Engineer: The target is a single-stranded DNA-binding protein from Bacillaceae: MLNNCTFIGRLTRDPELKYLPSGMAIVSFTLAVNRFKKDETDFLQIKAFKKQAENAANYLNKGSMCAVDCRVQTGSYEKDDGQKVYTTDFIAHQVVFLDSKNSSNSNQSQKHEPLVITDEDIPF

The starting design is a 68-residue minibinder: GPAERYGVSEQTWRNMMYLSRDLYEDELEENGSLSDEFVAEAADAIVEMYGVPQRVARAAVRIFIAQQ

Where does it sit?

Analyst: Its second and third helices cover target strands bearing hydrophobic Leu20, Met24 and Phe49, polar Gln73 and Thr74, and positive Lys18 and Arg71. Adjoining target loops supply Ser22 and Lys50. All structures and binding outcomes here are computed, not measured.

Engineer: The first round changes the binder with Tyr18→Asp/Ser33→Arg. Tyr18, in helix 2, grazes target Arg71 and Gln73; Ser33 is in a loop off the interface. Is affinity likely to rise or fall?

Analyst: It likely rises, and this becomes the parent sequence. Asp18 only grazes Arg71, and Arg33 makes no lasting contact. Negative charge near the arginine may help, but the contacts don't settle it.

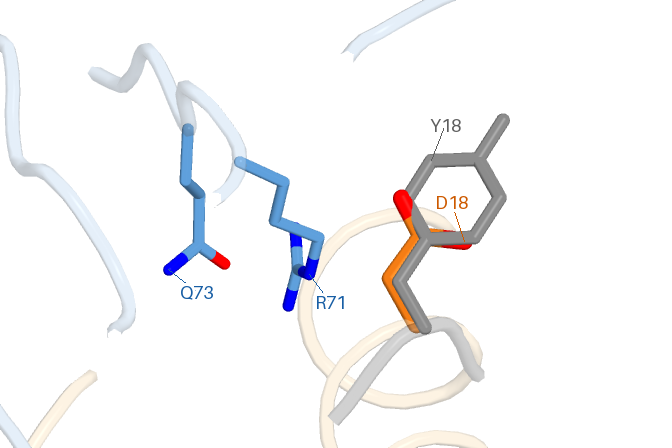
Tyr18→Asp near target Arg71 and Gln73, with the old side chain gray, the new one orange and target residues blue. Dashes in these pictures mark polar contacts in a single prediction; the text goes by what most predictions agree on, which may be fewer bonds.

Engineer: Would Asp22→Glu/Glu48→Lys hurt binding? Asp22 salt-bridges target Arg71. Glu48, in helix 3, bridges target Lys18 and touches Leu20 and Ile26.

Analyst: Yes, it's predicted to hurt badly. Glu22 keeps the bridge but loses the packing against Arg71. Lys48 puts positive charge beside target Lys18, probably the greater cost.

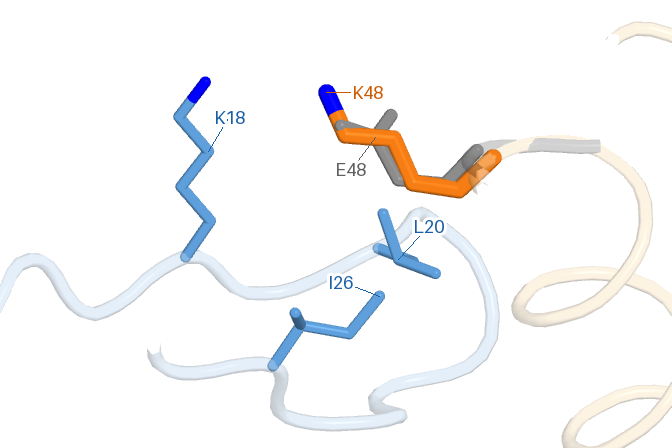
Glu48→Lys beside target Lys18, Leu20 and Ile26.

Engineer: Would Met17→Gln/Glu37→Leu/Ile65→Leu strengthen the grip? These sit in helix 2, a loop and helix 4, none in regular contact with the target.

Analyst: No, predicted binding stays roughly where it was. The replacements don't engage the target either, which presumably explains it. The parent sequence stands.

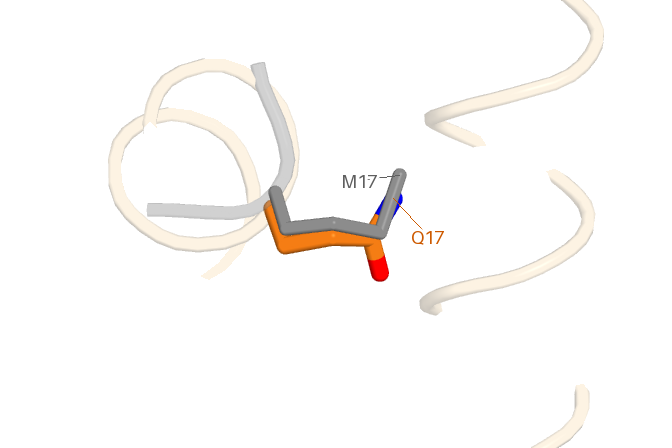
Met17→Gln, with no target residue close enough to draw.

Engineer: If the binder carried Glu30→Gln/Ala45→Trp, would binding get stronger? Glu30, in helix 2, touches target Lys51, and Ala45, in helix 3, rests against target Phe49.

Analyst: No, it's expected to weaken sharply. The complex has no reliable predicted arrangement, so new contacts can't be read. Tryptophan plausibly overfills the space that alanine's methyl group occupies.

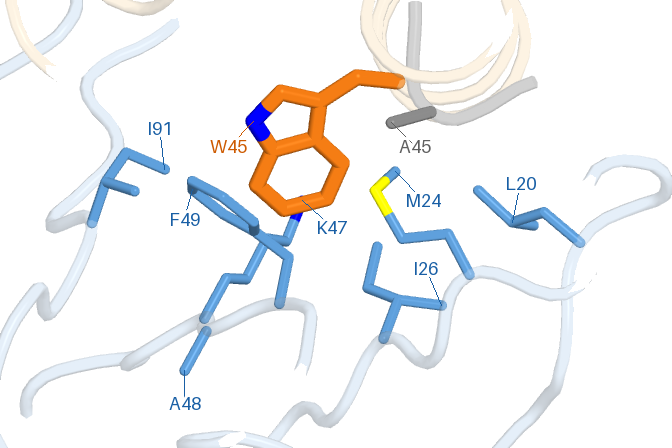
Ala45→Trp amid target residues including Met24, Ile26 and Phe49.

Engineer: Assess Glu30→Met/Ala42→Trp. Glu30 lies against target Lys51, while Ala42, in helix 3, brushes target Met24.

Analyst: A large affinity loss is likely. Met30 lets go of Lys51, and Trp42 still only brushes Met24. Binder Phe38 newly meets target Lys50, and binder Glu41 meets Ser22 and Gly23. The bulky ring may shift the helix, though these contacts don't explain so large a drop.

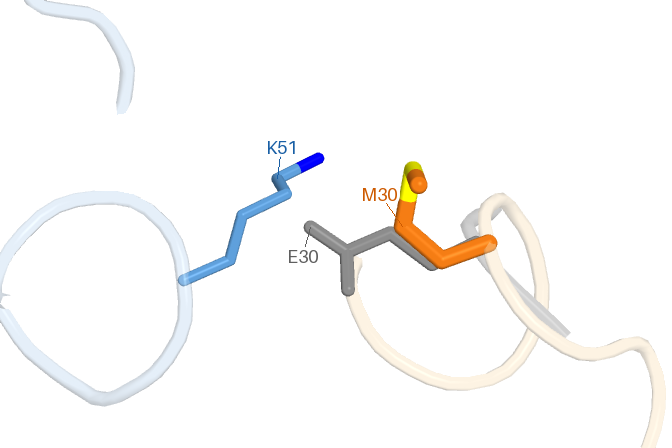
Glu30→Met near target Lys51.

Engineer: Would Glu27→Asp/Glu37→Leu/Pro53→Ser hurt? Glu27, in helix 2, salt-bridges target Lys50; the other two are loop residues clear of the target.

Analyst: No, likely no real effect, so the parent sequence stays. The shorter Asp27 keeps the bridge, apparently doing the same job. Leu37 skims target Ser22, binder Asp44 loses its packing there, and Ser53 stays clear.

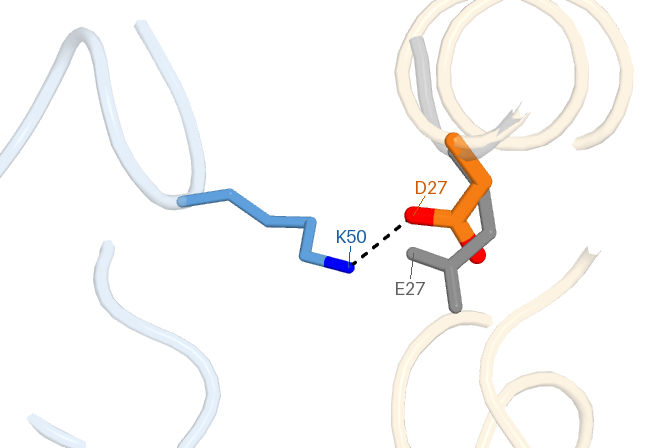
Glu27→Asp beside target Lys50.

Engineer: Would Glu27→Asp/Glu48→Lys tighten the grip? These glutamates pair with target Lys50 and Lys18, respectively.

Analyst: No, the modelled grip weakens. Asp27 holds its bridge, but binder Glu41 loses its own to Lys50, and Lys48 again faces Lys18. Since Asp27 was tolerated last round, the charge reversal is the likelier cause.

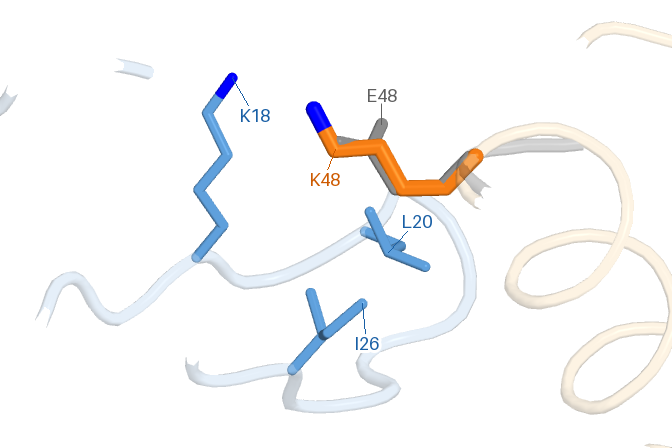
Glu48→Lys next to target Lys18, Leu20 and Ile26.

Engineer: With Glu27→Asp/Tyr50→Gln/Pro53→Ser, would binding get stronger? Glu27 bridges target Lys50 and Pro53 makes no contact. Binder Tyr50, in helix 3, leans on target Gln73 and hydrogen-bonds to it.

Analyst: Yes, it's predicted to get stronger, making this the parent sequence. Gln50 keeps the hydrogen bond without the ring, and Asp27 keeps its bridge. Binder Leu19 now reaches Gln73, Leu23 touches target Lys50, and binder Asp26 bridges that lysine. A slimmer residue at 50 may let helix 2 settle closer, though that change isn't tested alone.

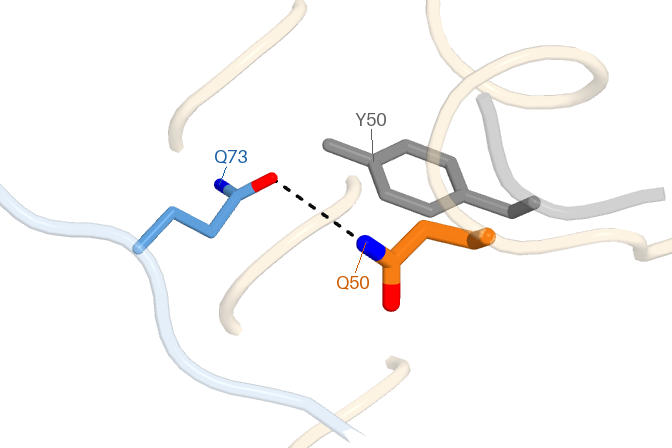
Tyr50→Gln beside target Gln73.

Engineer: Is Leu23→Glu/Glu30→Gln likely to gain or lose affinity? Leu23, in helix 2, nestles against target Met24, Phe49 and Lys50. Glu30 now only skims target Lys51.

Analyst: Likely to lose it. Glu23 bridges Lys50 but abandons the hydrophobic contacts, binder Leu19 leaves Phe49, and Gln30 sits free. An extra salt bridge seems poor compensation for uncovering that nonpolar patch.

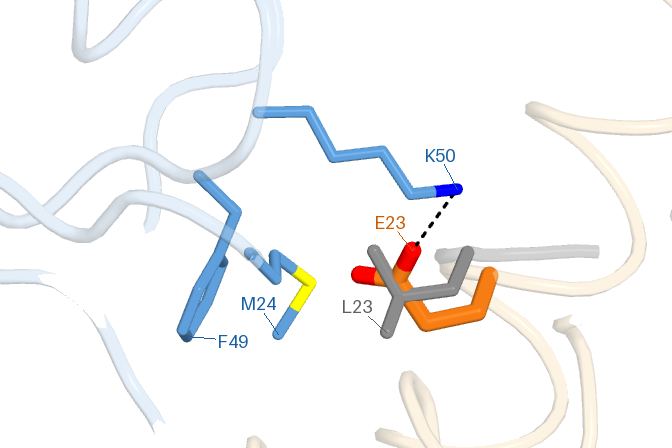
Leu23→Glu among target Met24, Phe49 and Lys50.

Engineer: Would Leu23→Ile/Asp44→Met hurt? Leu23 covers that same patch. Asp44, in helix 3, touches target Leu20 and Pro21 and hydrogen-bonds to Ser22's side chain and backbone.

Analyst: Yes, the predicted damage is large. Ile23 loses Met24, perhaps because it branches closer to the backbone. Met44 keeps the packing but cannot replace the carboxylate's hydrogen bonds. Either change could be responsible.

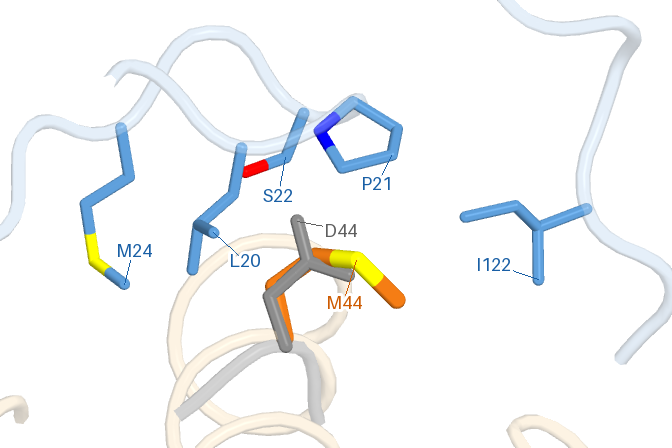
Asp44→Met near target Leu20, Pro21 and Ser22.

Engineer: Would Asp18→Trp/Leu19→Val/Leu23→Trp strengthen the grip? In helix 2, Asp18 grazes target Arg71 and Gln73, Leu19 touches Phe49 and Gln73, and Leu23 meets Met24, Phe49 and Lys50.

Analyst: No, the computed grip is far weaker. Trp23 keeps those partners, but Trp18 only grazes Gln73 and the shorter Val19 loses Phe49. Binder Gln11 loses its hydrogen bonds to target Thr74, although Gln50 gains one. The altered bulk may reseat the helix.

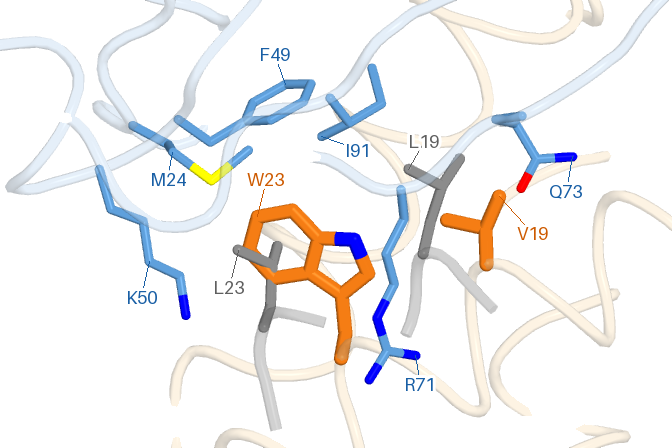
Leu23→Trp and Leu19→Val near target Met24, Phe49 and Gln73.

Engineer: If the binder carried Asp26→Ser/Glu41→Lys, would it bind more strongly? Both salt-bridge target Lys50, from helices 2 and 3, and Glu41 also touches target Met24.

Analyst: No, predicted binding stays about the same, and the parent sequence is retained. Ser26 hydrogen-bonds to Lys50, Lys41 keeps Met24, and binder Glu30 picks up a bridge to Lys50. That lysine's partners appear able to cover for one another.

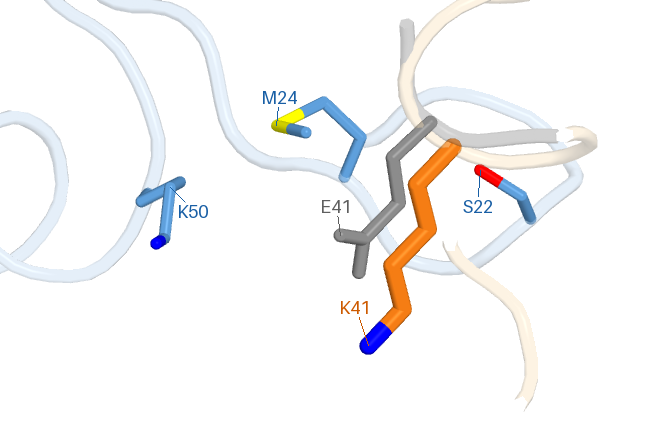
Glu41→Lys near target Ser22, Met24 and Lys50.

Engineer: Assess Asn15→Tyr/Asp27→Ile/Ala45→Tyr. Asn15, in helix 2, hydrogen-bonds with target Gln73 and the backbone of Thr74. Asp27 bridges target Lys50, and Ala45 meets Phe49.

Analyst: Affinity likely falls steeply, and the binder's placement is too uncertain to read contacts. Isoleucine cannot form a salt bridge, and either tyrosine could crowd the interface. As with tryptophan, a large ring at 45 is suspect, without being isolated.

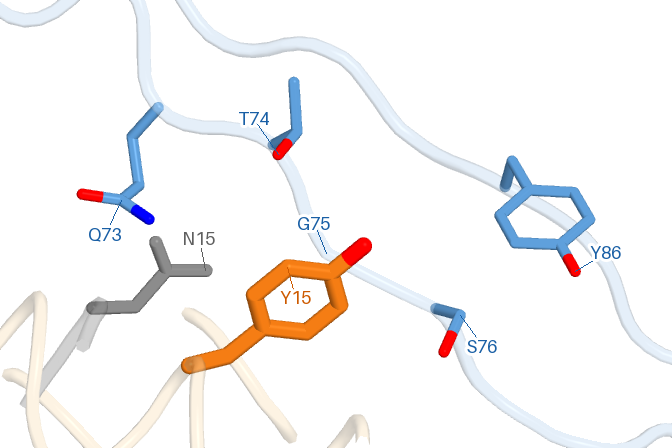
Asn15→Tyr near target Gln73, Thr74 and Gly75.

Engineer: Would Asp44→Ser/Glu48→Lys hurt? Asp44 holds target Leu20, Pro21 and Ser22, and Glu48 pairs with target Lys18.

Analyst: Yes, it's expected to hurt severely. Ser44 still hydrogen-bonds to Ser22 but loses the backbone bond and Pro21. Lys48 again confronts Lys18, so repulsion probably compounds a looser hold on the loop.

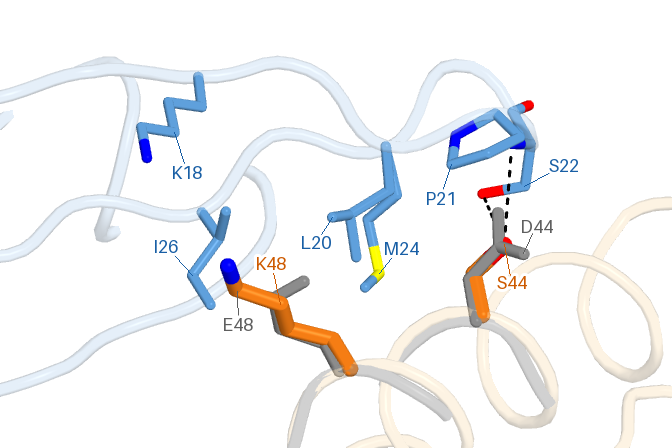
Asp44→Ser and Glu48→Lys beside target Lys18, Leu20, Pro21 and Ser22.

Engineer: Would Glu30→Gln/Glu37→Leu strengthen the grip? Glu30 skims target Lys51, and Glu37 sits free in its loop.

Analyst: Yes, modelled binding strengthens, and this becomes the parent sequence. Gln30 makes no lasting contact, Leu37 just brushes target Ser22, and binder Asp26 loses its bridge to Lys50. The contacts don't explain the gain. It does suggest that Gln30's companion changes drove the earlier losses.

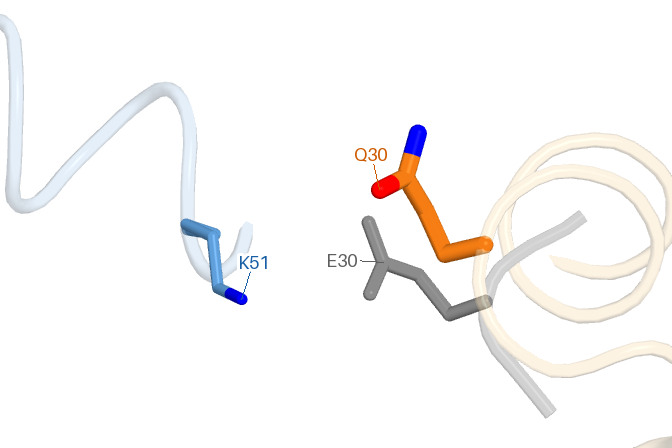
Glu30→Gln near target Lys51.

Engineer: With Asp18→Glu/Asp22→Arg/Leu37→Val, would binding get stronger? Asp18 grazes target Arg71 and Gln73, Asp22 bridges Arg71, and Leu37 brushes target Ser22.

Analyst: No, it's predicted to weaken greatly. Glu18 gains a bridge to Arg71, but Arg22 sets a positive charge against that same residue, probably outweighing it. Val37 loses touch with the target, and binder Leu23 slips off Met24.

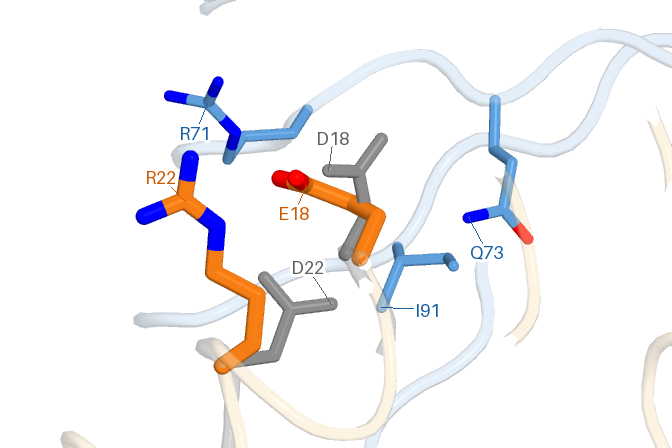
Asp22→Arg and Asp18→Glu near target Arg71 and Gln73.

Engineer: Which design comes out best overall?

Analyst: The one carrying Tyr18→Asp/Glu27→Asp/Glu30→Gln/Ser33→Arg/Glu37→Leu/Tyr50→Gln/Pro53→Ser. It is predicted to bind far better than the start, with a confidently modelled interface.

Its sequence is: GPAERYGVSEQTWRNMMDLSRDLYEDDLEQNGRLSDLFVAEAADAIVEMQGVSQRVARAAVRIFIAQQ

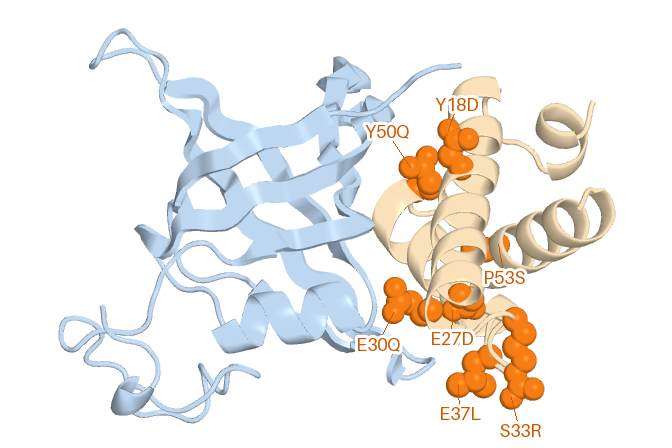
The final complex, with the target pale blue, the binder pale orange and side chains that differ from the start as orange spheres.

Engineer: What does this target want from a binder?

Analyst: The predictions favor a snug hydrophobic center, with binder Leu19, Leu23 and a small Ala45 against target Phe49, and Leu23 also reaching Met24. Around it they favor acids: binder Asp22 for target Arg71, Glu48 for Lys18, and aspartate or glutamate at 27 for Lys50, whose other partners seem more replaceable.

They also favor polar anchors, with binder Asp44 holding target Ser22, Gln11 and Asn15 bonding to Thr74, and Gln50 bonding to Gln73. Binder Met49 adds packing against target Lys47 and Asp89.

Because the changes come in groups, individual blame is inferred. Still, the predictions argue against positive charge at binder positions 22 and 48, large rings at 42 or 45, replacing Leu23, and giving up Asp44's hydrogen bonds.